# Tuning a nanobody against a SWIM-type domain

The target was a SWIM-type domain-containing protein from Thermoprotei: MSGSSPEDECSDISEGLGEKSREKAKKAAKEGRVVLVYKEPEIAFFLGSDGDYLVVPYTYCSCKDFSLNVIARKRRKACYHMLSYCLSKSMGTLVEHQVRDRVELTSFVRETLLGGRAEGLRKLINITESSRKGEK

The starting binder was a 118-residue nanobody: QVQLQESGGGLVQAGGSLRLSCAASGSTSSILNRGWYRQAPGKEREFVAAIYRGGMTDYADSVKGRFTISRDNAKNTVYLQMNSLKPEDTAVYYCAVTLIARSTPAYWGQGTQVTVSS

The site spanned three stretches of the target: Lys27 to Val35, Met91 to Glu96, and Leu124 to Ser130. Each mixed helix with loop, and the first two ended in strand. All three of the binder's CDR loops touched this surface. Numbering runs sequentially along each chain, rather than by an antibody scheme.

Every structure and binding outcome here was computed, not measured. Each step added mutations to the baseline, the best design up to that point.

Step 1. With S30E + I100L, the binder appeared in the prediction to bind less tightly. Ser30 in CDR1 had hydrogen-bonded to the backbone of target Ile125, and Ile100 in CDR3 had rested against target Val95. The variant had no reliable pose, so the cause remained unclear.

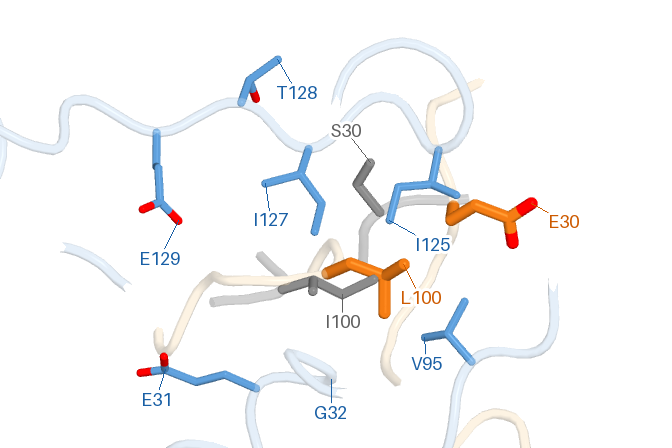
S30E + I100L near target Val95 and Ile125, with old side chains gray, new ones orange and target residues blue. Only one of the repeated predictions is pictured each time, with dashes for its possible hydrogen bonds; the description keeps to bonds found in a majority of the models.

Step 2. The predicted affinity with S27T + R102Y trailed the baseline's by far. Ser27 had made no consistent contact, while Arg102 in CDR3 had only grazed target Glu31, Asn126 and Glu129. Losing a positive charge near two glutamates may have mattered, but the pose was too uncertain to tell.

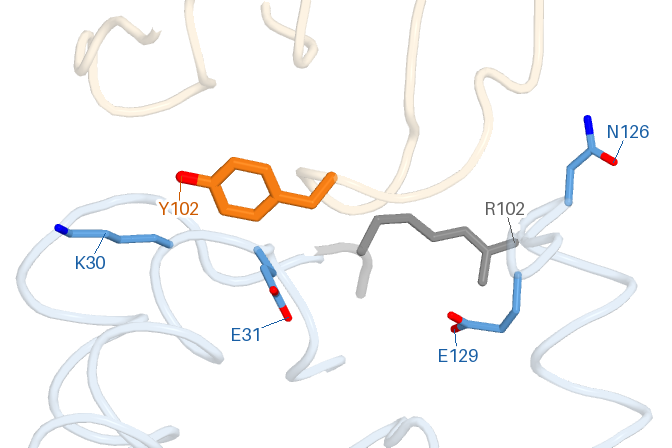
R102Y near target Glu31, Asn126 and Glu129.

Step 3. With R34M + D58E in place, the binder was modelled to bind better, and this became the baseline. Position 34 made no lasting contact either way. Glu58 in CDR2 kept the salt bridge to target Lys30 with a side chain one carbon longer. The pose shifted, and the binder's Gly55 and Met56 gained backbone hydrogen bonds to target Gly92. The extra reach may have let CDR2 settle, though Met34 could also have contributed.

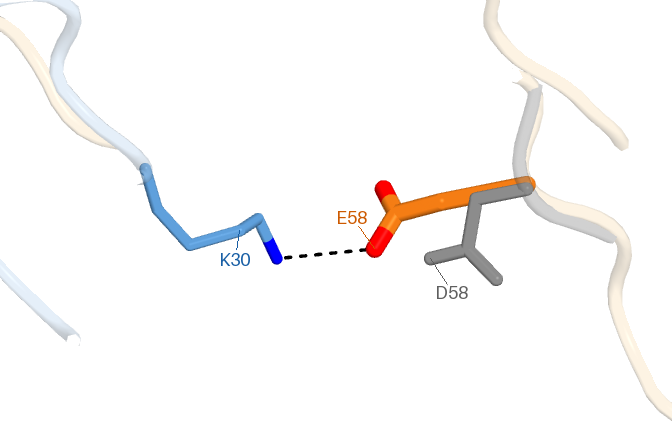
D58E beside target Lys30, with the old binder laid onto the new pose.

Step 4. L32K + E58Y was a large predicted impairment. Leu32 in CDR1 had leaned on target Glu31, and Glu58 had paired with target Lys30. No dependable pose emerged, but removing the acid while adding a positive charge near that lysine was a plausible cause.

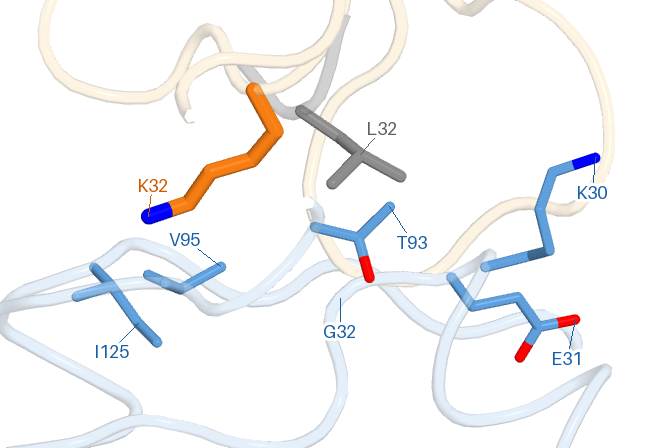
L32K near target Lys30 and Glu31, with the variant laid onto the earlier design's pose.

Step 5. When L32S + R53D was introduced, predicted binding weakened. The small Ser32 only brushed target Lys30, Glu31 and Gly32. Asp53 in CDR2 retained arginine's contact with target Val95 and added a hydrogen bond to the backbone of target Glu96. That bond may not have made up for the looser fit at 32.

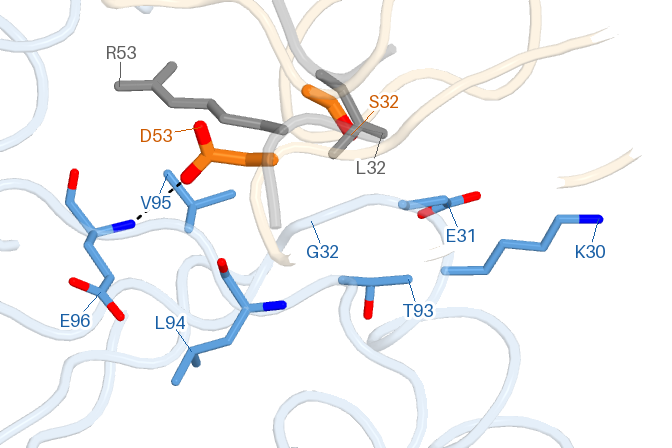
L32S + R53D near target Glu31, Val95 and Glu96.

Step 6. L32F + R53L gave what was expected to be a far poorer binder. Phe32 spread across target Lys30, Glu31, Gly32, Thr93 and Val95, but Leu53 lost hold of that valine. The binder's Tyr52 left target Lys30, and Gly55 and Met56 lost their bonds to target Gly92. The bulky ring may have wedged CDR2 away.

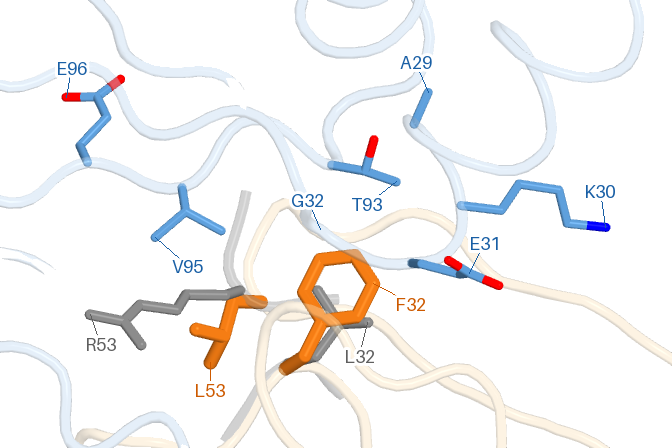
L32F + R53L near target Lys30, Thr93 and Val95.

Step 7. With L32N + A106D, the binder appeared in the model to bind more tightly, and both mutations were carried forward. Where leucine had simply packed, Asn32 hydrogen-bonded to the backbone of target Lys30 and Glu31. An amide suits exposed backbone at the end of a helix, making it the likelier contributor, though it was not tested alone. Position 106 in CDR3 had no stable contact before or after.

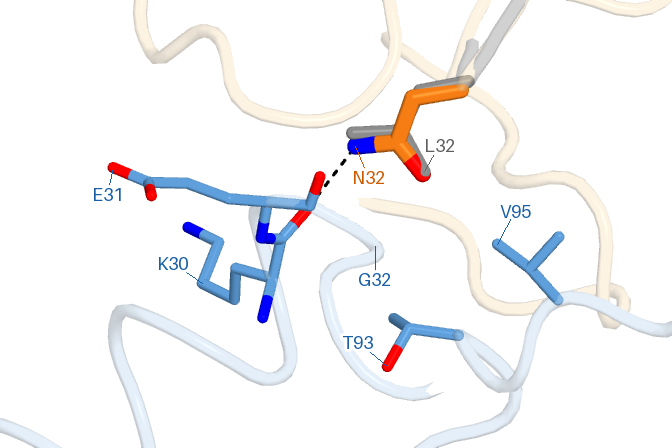
L32N beside target Lys30 and Glu31.

Step 8. The computed affinity with I100Y + S103R fell far below the baseline's. Ile100 had nestled among target Val95, Ile125 and Ile127, whereas Tyr100 met Gly32 and Val95, abandoning both isoleucines. Arg103 turned serine's hydrogen bond to target Glu31 into a salt bridge, but also pressed against the like-charged target Lys27. The binder's Asn32 lost its bond to Glu31 too. Poorer packing and repulsion probably outweighed the new bridge.

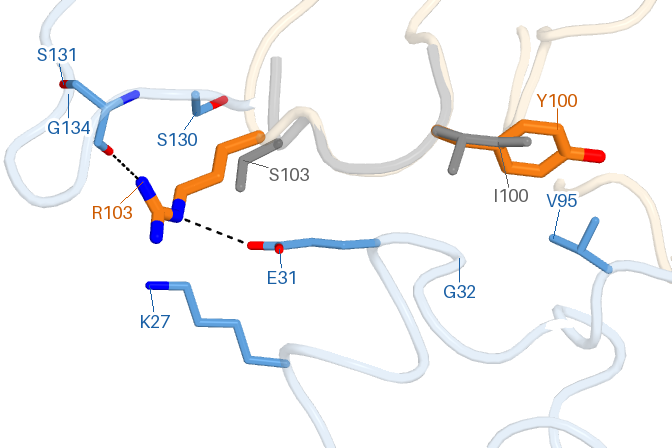
I100Y + S103R near target Lys27, Glu31 and Val95.

Step 9. With R53I + S103M in place, the binder was predicted to bind about the same, so the baseline stayed. Ile53 packed against target Val95, which arginine had only skimmed in this baseline. Met103 gave up the hydrogen bond to target Glu31 and lay against target Lys27. The gains and losses may have cancelled.

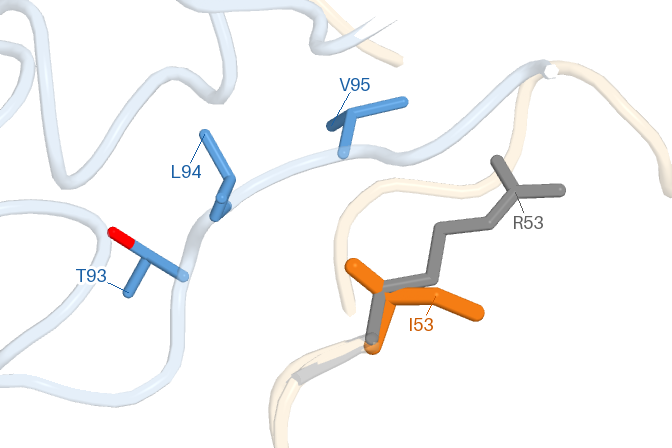
R53I beside target Thr93, Leu94 and Val95.

Step 10. R53V + A101Y was a computed wash and was not kept. Val53 also settled on target Val95. Tyr101 in CDR3 preserved alanine's backbone bond to target Glu31 and traded the one to Arg33 for packing. It also reached target Leu47, Gly48 and Ile127, hydrogen-bonding to the Gly48 backbone and to Arg122. The binder's Ser29 gained a bond to target His97. The contacts did not explain why all this brought no gain.

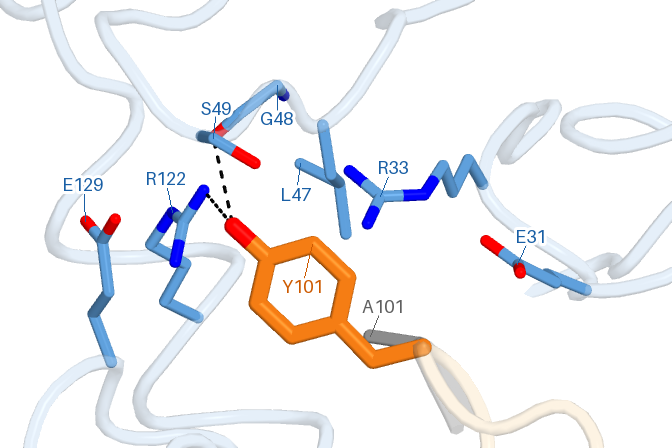
A101Y near target Arg33, Leu47, Gly48 and Arg122.

Step 11. Introducing S30G + R53G left predicted binding essentially unchanged, and the baseline stood. Gly30 exchanged serine's contact with target Asn126 for a backbone bond to target Ile125, against which the binder's Ser29 now packed. Gly53 merely grazed target Gly92 and Leu94. Neither side chain seemed essential here.

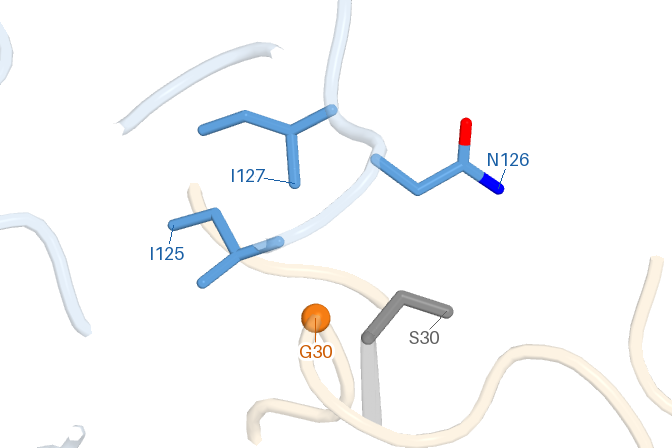
S30G beside target Ile125, Asn126 and Ile127.

Step 12. M56D + E58D was expected to be on par with the baseline and was set aside. Met56 had covered target Met91, Gly92 and Thr93 and bonded to the Gly92 backbone. Asp56 instead joined Asp58 in salt bridges to target Lys30. The pose shifted, costing the binder's Asn32, Tyr52 and Gly55 contacts while Ser30, Ala101 and Ser103 found new ones. The result looked like an even trade.

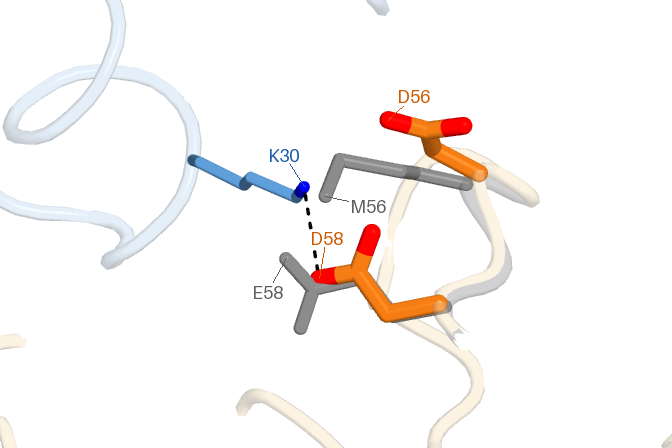
M56D + E58D beside target Lys30, with the old binder laid onto the new pose.

Step 13. With I100M + R102H, the binder appeared in the prediction to bind more tightly, making a new baseline. Flexible Met100 kept the contacts with target Val95, Ile125 and Ile127. Arg102 had hardly engaged the target, but His102 lay against Ser130 and hydrogen-bonded to the backbone of Thr128 and Ser130. The binder's Ser29 also bonded to the backbone of target Ile125, and Ala101 reached target Ile127. The compact polar ring plausibly suited this loop, although the two mutations shared the credit.

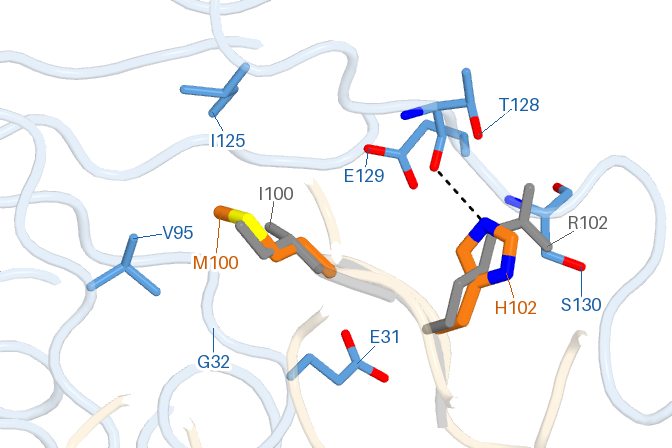
I100M + R102H near target Val95, Ile125, Thr128 and Ser130.

Step 14. The modelled affinity with N32L + H102R trailed the baseline's by a wide margin. These reversions still touched target Glu31 and Ser130, respectively, but gave up the hydrogen bonds to the backbone of target Lys30, Thr128 and Ser130. Packing alone seemed a poor substitute.

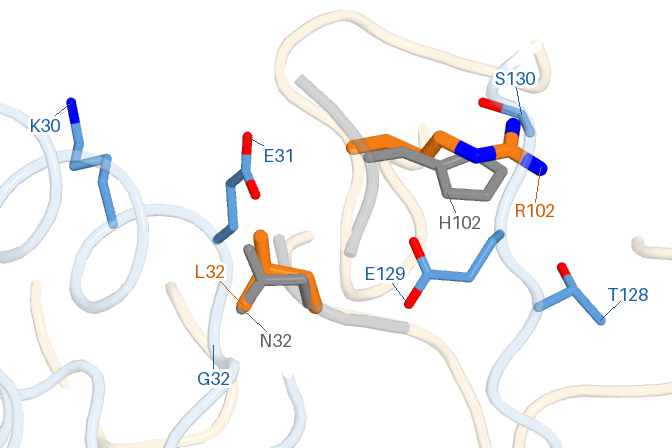
N32L + H102R near target Lys30, Glu31, Thr128 and Ser130.

Step 15. With N32L + A101L in place, the binder was predicted to bind worse. Leu101 kept alanine's backbone bonds and added packing against target Arg33 and Leu47. However, Leu32 again lacked the bond to target Lys30, and the binder's His102 lost its bond to target Thr128. Extra bulk apparently could not replace them.

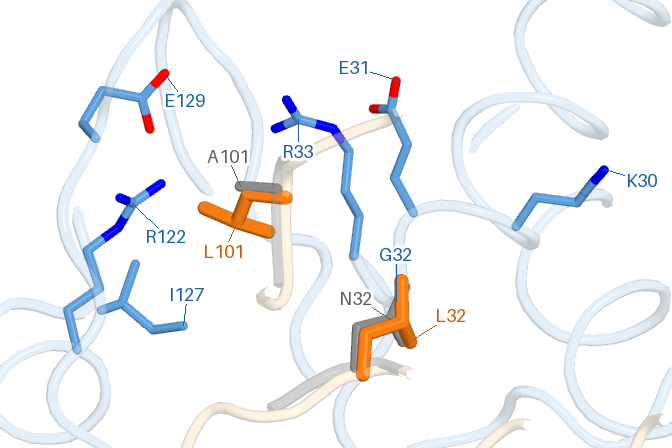
N32L + A101L near target Lys30, Arg33 and Ile127.

Step 16. R53M + M100K was a large modelled impairment. Met53 lost arginine's contact with target Val95, and Lys100 touched target Val95 and Ile127 but no longer Ile125. The binder's Ser30 picked up target Asn126, while Ser29, Gly55 and Met56 lost hydrogen bonds. Placing a charge on a hydrophobic patch was a likely cost, though Met53 may have shared the blame.

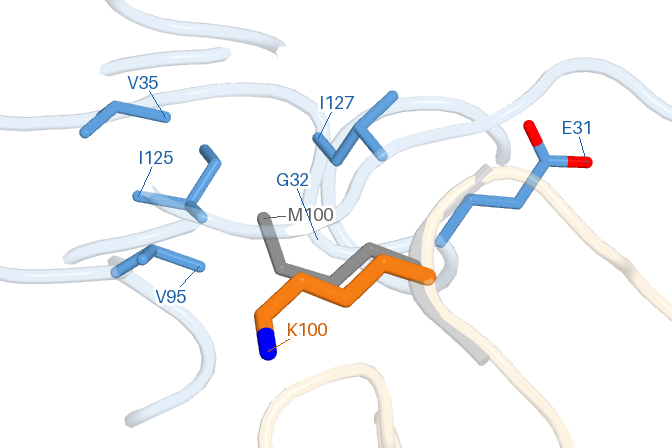
M100K near target Val95, Ile125 and Ile127.

The best design came from step 13 and carried L32N + R34M + D58E + I100M + R102H + A106D. It had a confidently modelled interface and was predicted to bind far better than the start.

Its sequence was: QVQLQESGGGLVQAGGSLRLSCAASGSTSSINNMGWYRQAPGKEREFVAAIYRGGMTEYADSVKGRFTISRDNAKNTVYLQMNSLKPEDTAVYYCAVTLMAHSTPDYWGQGTQVTVSS

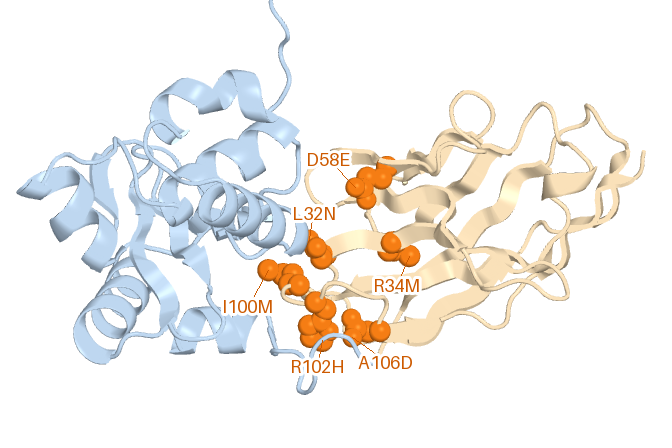
The final complex, with the target pale blue, the binder pale orange and side chains that differ from the start as orange spheres.

So what does this target want? The predictions favored hydrogen bonds to its exposed backbone: from Asn32 to target Lys30, from His102 to target Thr128 and Ser130, and from the main chain of binder residues 54 to 56 and 101 to target Gly92, Glu31 and Arg33. They also favored an acid at binder position 58 facing target Lys30, and methionine or isoleucine at 100 over target Val95, Ile125 and Ile127. Binder positions 30, 53, 56, 101 and 103 tolerated some changes without a gain.

The predictions disfavored designs with leucine, serine, lysine or phenylalanine in place of the eventual Asn32, tyrosine at 58 or 102, leucine, tyrosine or lysine at 100, and arginine at 103 beside target Lys27. Every mutation came paired with another, so these preferences remain inferences.